Biochemist: The target is a PilZ domain protein from Clostridium: MDIEQASKKIYDINNLNLNNLIVGEKFYFIKENNISSEGQIVTKYDNCFAVSIFSGQPNYKPVAVNEKVQFIIATKSSAFNCSSQVLGCKIEDGFQLAVLSIPEIANTIERRRDPRLQIVTAVDYYNLPPSADYKTISQVPSLYFKKMKKTFTIDISKSGINIVTYKEDTPPKDGIISLFLEEKLDILASVIRTDFDEVSNNCKTAYEFKDIKKDKWDMLNKFISEKLKNQ

The starting nanobody, numbered sequentially like the target, is: QVQLQESGGGSVQAGGSLRLSCVASGSISHISMMDWYRQAPGKQRELVAGIYRFGGAEYGDFVKGRFTISRDNAKNTVYLQMDSLKPEDTAVYYCAALQRRGEDFGISYWGHGTQVTVSS

In silico complex, binder last:
Amino acid sequence: MDIEQASKKIYDINNLNLNNLIVGEKFYFIKENNISSEGQIVTKYDNCFAVSIFSGQPNYKPVAVNEKVQFIIATKSSAFNCSSQVLGCKIEDGFQLAVLSIPEIANTIERRRDPRLQIVTAVDYYNLPPSADYKTISQVPSLYFKKMKKTFTIDISKSGINIVTYKEDTPPKDGIISLFLEEKLDILASVIRTDFDEVSNNCKTAYEFKDIKKDKWDMLNKFISEKLKNQ
Amino acid sequence: QVQLQESGGGSVQAGGSLRLSCVASGSISHISMMDWYRQAPGKQRELVAGIYRFGGAEYGDFVKGRFTISRDNAKNTVYLQMDSLKPEDTAVYYCAALQRRGEDFGISYWGHGTQVTVSS
């Protein structure tokens, strides 16, 4: 972990209070470890703060007075998993406005600690059936490697990769990726998210590595380190 | 929520060995990384070792090959084998887990820590 990033994280934890909340920052309610509603900080008061929640969003769930809510506050450098009590709320013009008590910090939220290499290079991929649950790259049947589609990377890190993908009917869970450096690197990876880009009519799919052989991972790390030094 | 329970700390003479364990329980899906940190009195918390879900490992520079991190995915347990211990290794050792919430964010969970004391 970068010492500067670690120091900033520690500082943010020790200094979160109403003065550190920024009007306009995104605000994410959490239910059962999932983001349920997205909102925005709109006003700060002496002993509380107010958020707005667009009621038209797909997973909107209103909050109620006296409800104990969990949420993530994200800043450019940090994020915090917090709780508050809803002190008051109303619905007006398609938004729910909620006044929340001073946040109690439950956890810090780490930003990604691995630097990303922005690079466009050829890569093959195949998203496995959602029922597949292979644990190692060696367990993946060879028939899936024959189905791989050609594409290119957006960025790469020590633990993940973003690539351009085709739109799929069923949300993928895991996939296989072949990256071509000095030799072929086969990676079993879990899909983190897929975003459809209407402009390009393509998807951006972020993967987290699930399995990669050690010698291949060492080669990848060396490649990334050398390229980042030249940027 | 994720709960982390450390064990294996204690006192040892310089040159000795200890093996720390950390068991993760609760809502443990999407844990992308598990780490060991340490904090000596009057010092900032520092990374000792980390291990990705896929088994790749990283170490702090001060480790110099003396410590080994490993994990047993079936037991949801991460281990820190500490060999050739020095008095400078005296600290509270904390287990941490990073549970991914998106491409750029994860929630950090921390154990209560376990004391390691290395005598001259």
């Amino acid at each position: 972990m970068d010492i500067e990033q670690a120091s900033k994280k520690i500082y943010d934890i020790n200094n979160l209070n109403l003065n550190n909340l920024i009007v306009g920052e995104k605000f994410y309610f959490i239910k059962e470890n999932n983001i349920s509603s997205e909102g925005q900080i709109v006003t700060k008061y002496d002993n509380c703060f107010a958020v707005s929640i667009f009621s038209g969003q797909p997973n909107y769930k209103p909050v109620a007075v006296n409800e104990k809510v969990q949420f993530i506050i994200a800043t450019k450098s940090s994020a915090f998993n917090c709780s508050s009590q809803v002190l008051g709320c109303k619905i007006e013009d398609g938004f729910q406005l909620a006044v929340l008590s001073i946040p109690e910090i439950a956890n810090t939220i780490e930003r990604r600690r691995d630097p990303r290499l922005q690079i466009v290079t050829a890569v093959d991929y195949y998203n496995l059936p959602p029922s597949a649950d292979y644990k190692t790259i060696s367990q993946v049947p060879s028939l899936y490697f024959k189905k791989m589609k050609k594409t290119f990377t957006i960025d790469i890190s020590k633990s993940g990769i973003n690539i351009v993908t085709y739109k799929e009917d069923t949300p993928p869970k895991d996939g296989i990726i072949s990256l071509f450096l000095e030799e072929k690197l086969d990676i079993l990876a879990s899909v983190i998210r897929t975003d459809f880009d209407e402009v390009s009519n393509n998807c951006k799919t972020a993967y987290e590595f699930k399995d990669i052989k050690k010698d291949k991972w060492d080669m990848l790390n060396k490649f990334i380190s050398e390229k980042l030094k030249n940027q | 929520q994720v709960q982390l329970q450390e064990s294996g700390g204690g006192s040892v003479q310089a040159g000795g060995s200890l093996r720390l364990s950390c068991v993760a329980s609760g809502s443990i899906s999407h844990i992308s990384m598990m780490d060991w940190y340490r904090q000596a009195p009057g010092k900032q918390r520092e990374l000792v070792a980390g291990i990705y879900r896929f088994g790749g490992a990283e170490y702090g520079d001060f480790v110099k090959g003396r410590f080994t991190i490993s994990r047993d995915n079936a037991k949801n347990t991460v281990y820190l084998q500490m060999d050739s211990l020095k008095p400078e290794d005296t600290a509270v050792y904390y287990c941490a887990a990073l549970q991914r919430r998106g491409e750029d964010f994860g929630i950090s969970y921390w154990g209560h820590g376990t004391q390691v004391t290395v005598s001259s």

Structural biologist: Every structure and change in binding here is a prediction, not a measurement.

Biochemist: The first trial gives the nanobody glutamate in place of Gly56 and serine in place of Gly102. Is that predicted to be favourable?

Structural biologist: Neutral, so the starting design stays. In CDR2, Glu56 gains a salt bridge to target Lys214 and rests against Trp217, while Ser102 in CDR3 only grazes the target. The nanobody's Arg100 and Glu103 lose salt bridges, which may cancel the gain.

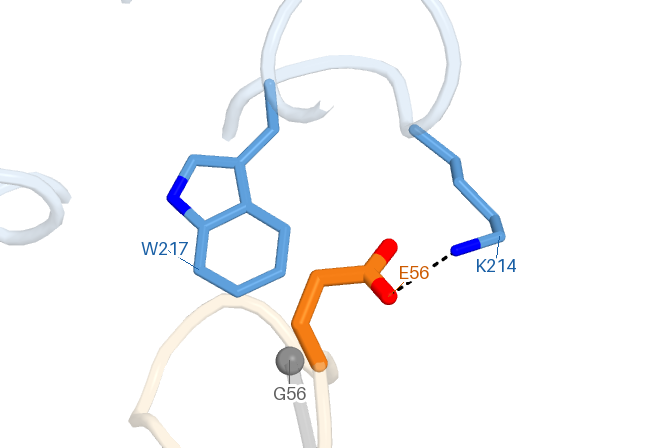
Glutamate in place of Gly56 near target Lys214 and Trp217, with the old side chain gray, the new one orange and target residues blue. Only one of the repeated predictions is pictured each time, with dashes for its possible hydrogen bonds; a bond that most other predictions lack is treated as absent in the text.

Biochemist: With threonine in place of Met34 and aspartate in place of Glu103, how well should it bind?

Structural biologist: Probably about as well as before. Position 34 in CDR1 has no steady contact either way. Glu103 forms a salt bridge with target Arg116 and a hydrogen bond with Asn162; the shorter aspartate gives these up and pairs with Arg193. One arginine seems to stand in for another.

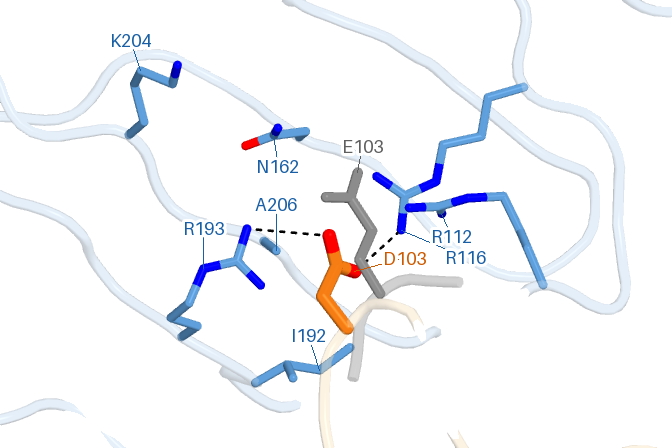
Aspartate in place of Glu103, with target Arg116, Asn162 and Arg193.

Biochemist: What happens to predicted binding with asparagine in place of both Leu98 and Arg101?

Structural biologist: It likely stays put. Both are in CDR3, where Leu98 has only a glancing contact to lose, with target Glu110. Arg101 hydrogen-bonds to target Asn33, whereas Asn101 leans on Ile35, and the pose shifts. Those hydrogen bonds appear dispensable.

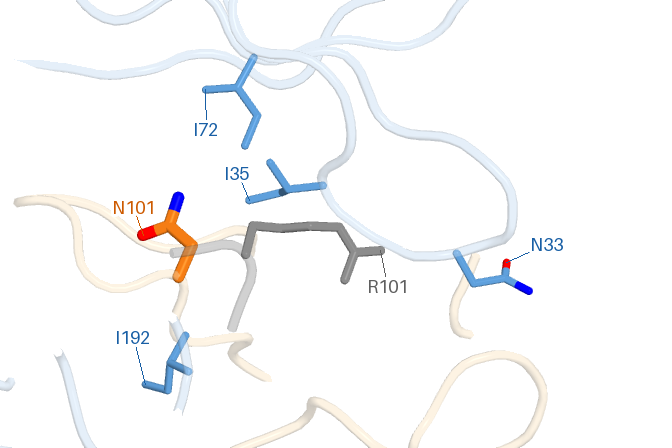
Asparagine in place of Arg101, with target Asn33 and Ile35.

Biochemist: Is threonine in place of Ser32, with aspartate in place of Glu103, predicted to be better, worse or the same?

Structural biologist: The same. Either residue at 32 in CDR1 just brushes target Glu208. Asp103 again trades target Arg116 for Arg193, this time with a shifted pose. The starting design remains the best so far.

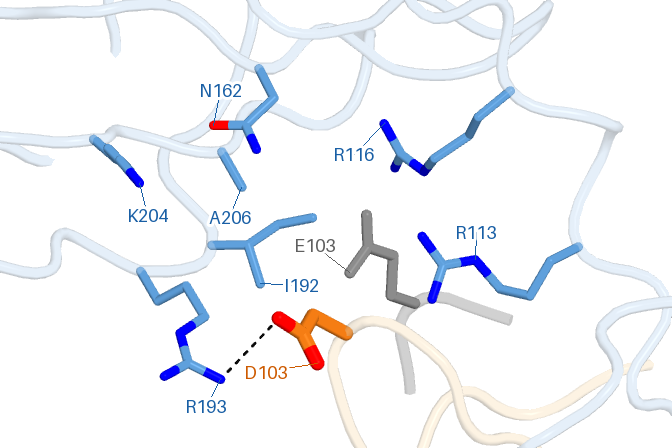
Aspartate in place of Glu103, with target Arg113, Arg116 and Arg193.

Biochemist: Up, down or flat: predicted binding with leucine in place of Arg101 and serine in place of Gly102?

Structural biologist: Up, and this becomes the best design so far. Leu101 gives up arginine's hydrogen bonds to target Asn33 but nestles among Ile30, Ile35 and Ile72, and Ser102 also meets Ile35. Burying those isoleucines with a nonpolar side chain plausibly explains the gain. Ser102 brought no gain alongside Glu56, which points toward leucine without isolating it.

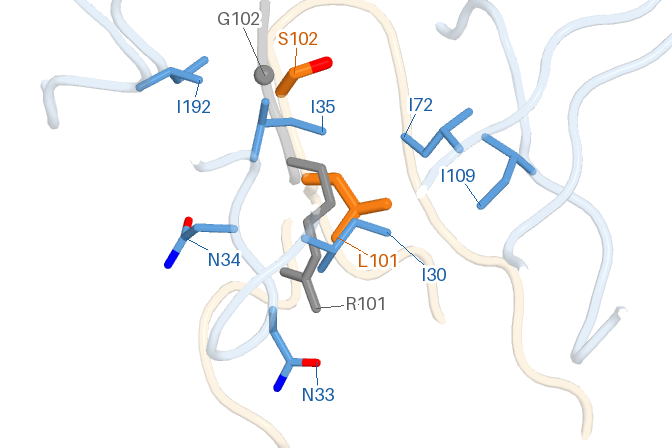
Leucine in place of Arg101 and serine in place of Gly102, with target Ile30, Asn33, Ile35 and Ile72.

Biochemist: Building on that, do the predictions favour tryptophan in place of Tyr52 and arginine in place of Gln99?

Structural biologist: They are neutral. Tyr52 in CDR2 hydrogen-bonds to target Asp114 and lies against Ser159 and Trp217; tryptophan keeps only Ser159. In CDR3, Gln99 simply touches target Asn33, while Arg99 adds hydrogen bonds to that residue's backbone and to Asn34. The pose shifts, and gains may balance losses.

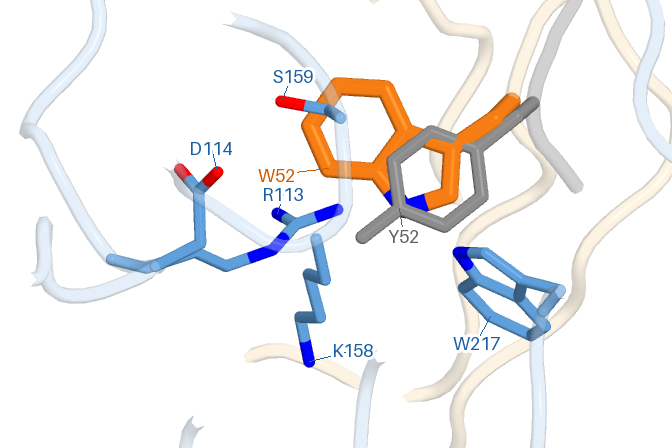
Tryptophan in place of Tyr52, with target Asp114, Ser159 and Trp217.

Biochemist: How well is it expected to bind with lysine in place of Tyr52 and serine in place of Gln99?

Structural biologist: Probably far less well. The complex cannot be placed reliably, so there are no new contacts to read. Lysine removes a ring that both tyrosine and tryptophan supply, and adds positive charge near target Arg113 and Lys158. That could be the cause, though serine may contribute.

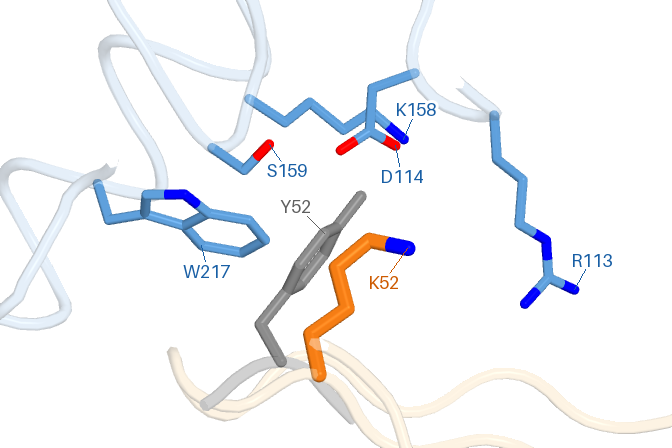
Lysine in place of Tyr52, with target Arg113, Asp114, Lys158 and Trp217.

Biochemist: What does modelled binding do with aspartate in place of Gln99 and leucine in place of Phe105?

Structural biologist: It likely holds level. Asp99 loses touch with target Asn33. Phe105 in CDR3 sits among target Tyr28, Ile72, Ala79, Ile109 and Arg111; in a shifted pose, leucine keeps Tyr28 and Ile72 and picks up Ile35. This largely hydrophobic patch seems to accept a smaller nonpolar group.

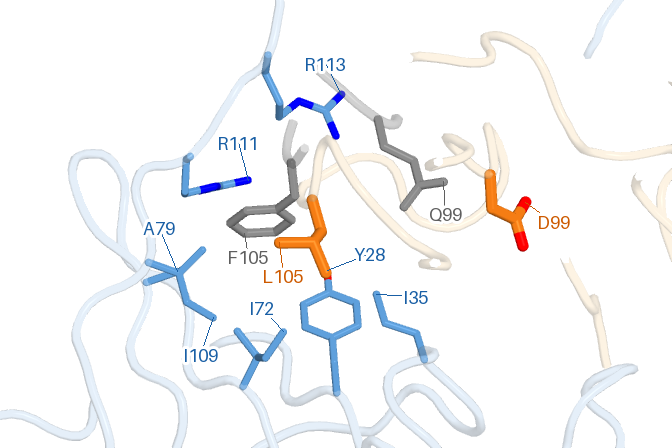
Leucine in place of Phe105, from the variant with aspartate in place of Gln99, with target Tyr28, Ile35, Ile72 and Ile109.

Biochemist: Does glycine in place of Ala57, with leucine in place of Tyr109, come out better, worse or the same?

Structural biologist: The same, by prediction. Position 57 in CDR2 skims target Trp217 either way, and Leu109 in CDR3 loses tyrosine's faint contact with target Asn107. Both lie at the margins, presumably with little to lose.

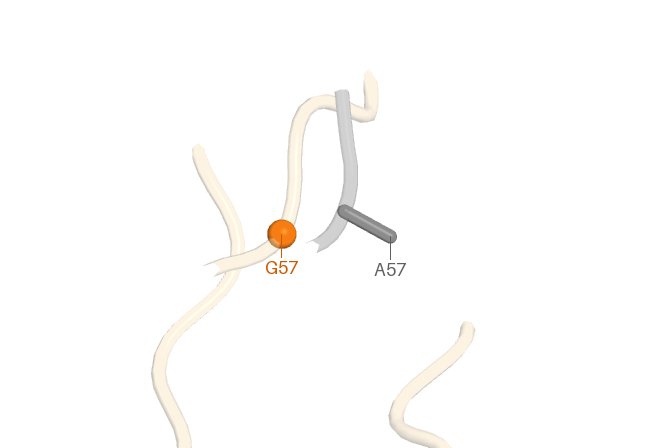
Glycine in place of Ala57, with no target residue close enough to draw.

Biochemist: With tryptophan in place of Phe54 and glycine in place of Ser102, is computed binding up, down or flat?

Structural biologist: Flat. Phe54 in CDR2 fits against target Ser159, Phe209, Lys210, Ile212 and Trp217, and tryptophan keeps all but Lys210, so a larger ring apparently fits. Restoring glycine loses the contact with target Ile35 at no evident cost, again suggesting that Leu101 matters more than Ser102.

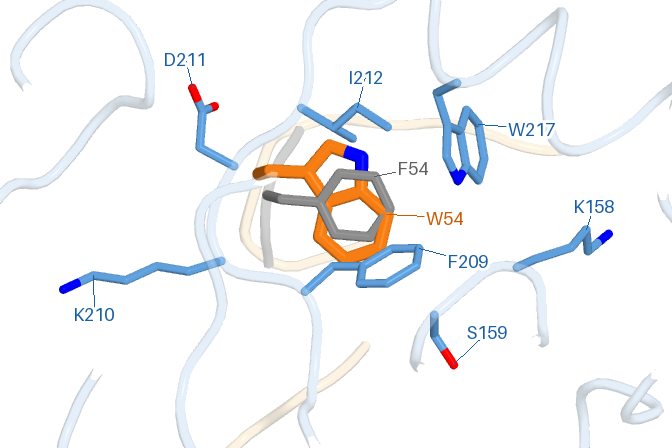
Tryptophan in place of Phe54, with target Phe209, Ile212 and Trp217.

Biochemist: Would arginine in place of Phe54 and glutamate in place of Arg100 be favourable?

Structural biologist: No, the prediction is strongly unfavourable, and no trustworthy pose emerges. Arginine would bring charge into the hydrophobic site of Phe54. Arg100 in CDR3 lies against target Ile192 and forms a salt bridge with Glu208, which glutamate would probably repel. Either substitution could be responsible.

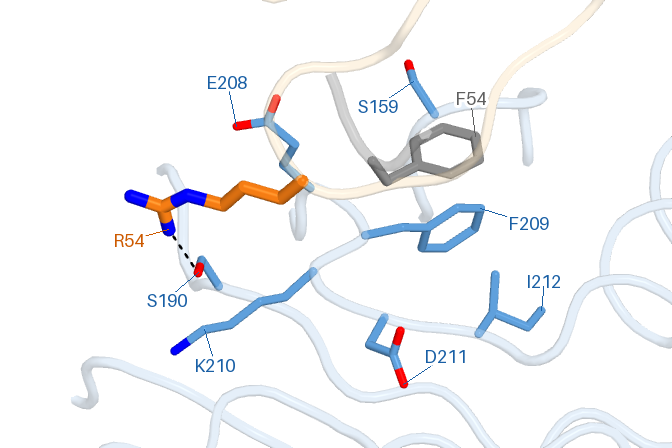
Arginine in place of Phe54, with target Phe209, Lys210 and Ile212.

Biochemist: How well should it bind with isoleucine in place of Phe54 and phenylalanine in place of Glu103?

Structural biologist: Probably less well. Ile54 keeps the hydrophobic neighbours but loses target Ser159. Phe103 makes broad contact around target Arg116, Asp155 and Asn162, yet cannot form glutamate's salt bridge. The pose shifts, and the nanobody's Arg100 parts from target Glu208. Lost charge pairing may outweigh the added contact, although losing the ring at 54 could also matter.

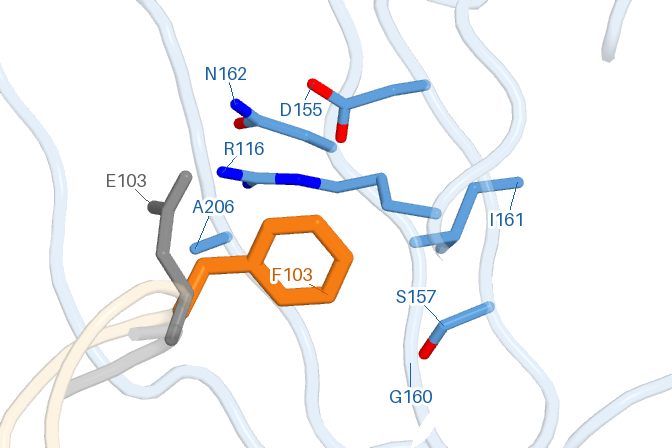
Phenylalanine in place of Glu103, with target Arg116, Asp155 and Asn162.

Biochemist: What happens to predicted binding with lysine in place of Tyr52 and tyrosine in place of Phe105?

Structural biologist: It likely falls a long way, with no dependable pose. Tyr105 would bring a hydroxyl into a mostly nonpolar patch, but Lys52 is the stronger suspect, since both variants carrying it fare this badly. Tyrosine cannot be judged separately.

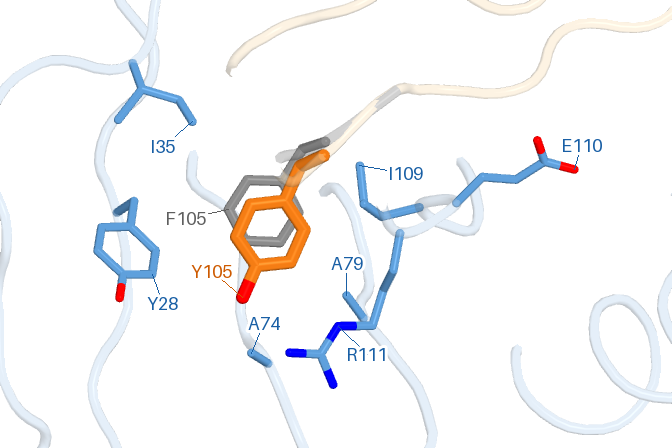
Tyrosine in place of Phe105, with target Tyr28, Ala79, Ile109 and Arg111.

Biochemist: Is aspartate in place of Glu58, with serine in place of Gly106, predicted to be better, worse or the same?

Structural biologist: Better, and both substitutions join the best design so far. Asp58 in CDR2 keeps the salt bridge to target Lys158, despite now sitting near the like-charged Asp114. Ser106 in CDR3 keeps glycine's backbone hydrogen bond to target Glu110. These contacts hardly explain the gain. It may come from target Arg113, which gains contact with the nanobody's Met33, a salt bridge with Asp35 and a hydrogen bond with framework Tyr37. Neither substitution can take sole credit.

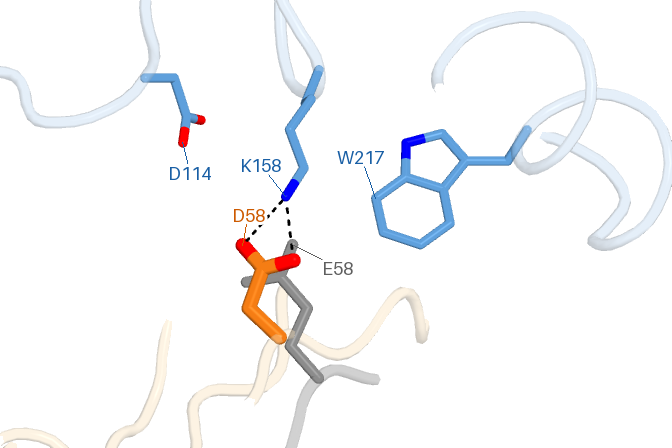
Aspartate in place of Glu58, with target Asp114 and Lys158.

Biochemist: Up, down or flat: modelled binding with aspartate in place of Glu103 and tyrosine in place of Ser106?

Structural biologist: Flat, so neither is kept. Asp103 again exchanges target Arg116 for Arg193. Tyr106 retains the backbone bond to target Glu110 and adds contact with Arg112, while the nanobody's Tyr37 loses its bond to target Arg113. Position 106 seems tolerant because it bonds through its main chain.

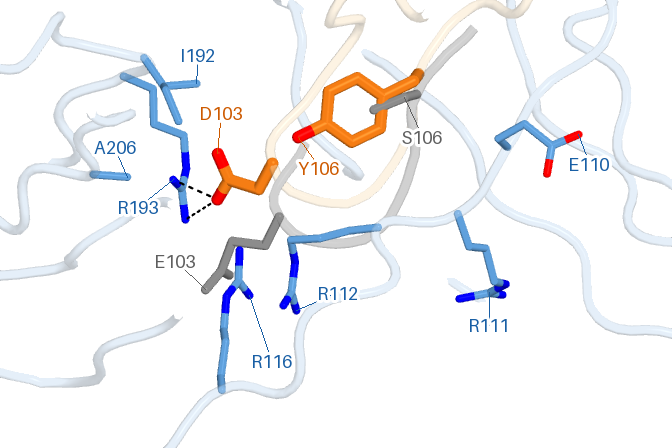
Aspartate in place of Glu103 and tyrosine in place of Ser106, with target Glu110, Arg112, Arg116 and Arg193.

Biochemist: Which design is best overall?

Structural biologist: The one carrying Asp58, Leu101, Ser102 and Ser106. It is predicted to bind far better than the start, with moderate confidence in the interface: QVQLQESGGGSVQAGGSLRLSCVASGSISHISMMDWYRQAPGKQRELVAGIYRFGGADYGDFVKGRFTISRDNAKNTVYLQMDSLKPEDTAVYYCAALQRLSEDFSISYWGHGTQVTVSS

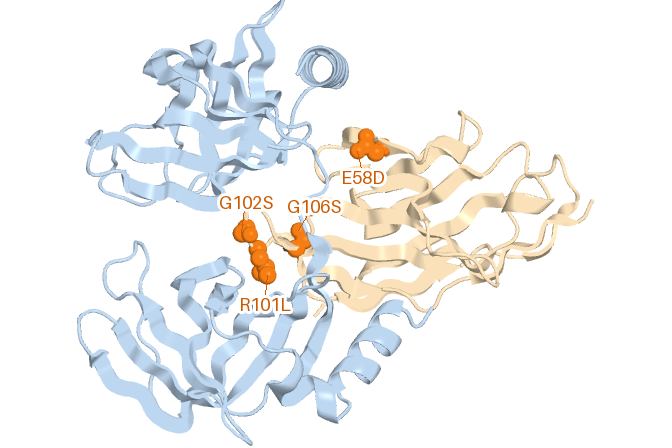
The final complex, with the target pale blue, the nanobody pale orange and side chains that differ from the start as orange spheres.

Biochemist: What does this target want from a binder?

Structural biologist: The predictions favour nonpolar side chains on its hydrophobic patches: leucine at 101 against target Ile30 and Ile72, phenylalanine or leucine at 105 by target Tyr28, and an aromatic ring at 54 against target Phe209, Ile212 and Trp217. They also favour a ring at 52, where tyrosine bonds to target Asp114.

Around these, they favour complementary charges: acids at 35, 58 and 103 for target Arg113, Lys158 and Arg116 or Arg193, and arginine at 100 for target Glu208. The nanobody's backbone at 104, 106 and 108 pairs with target Arg112, Glu110 and Thr108, and looks worth preserving.

They disfavour lysine at 52, arginine at 54 combined with glutamate at 100, and isoleucine at 54 combined with phenylalanine at 103. Since every trial pairs substitutions, these preferences for individual positions remain inferences.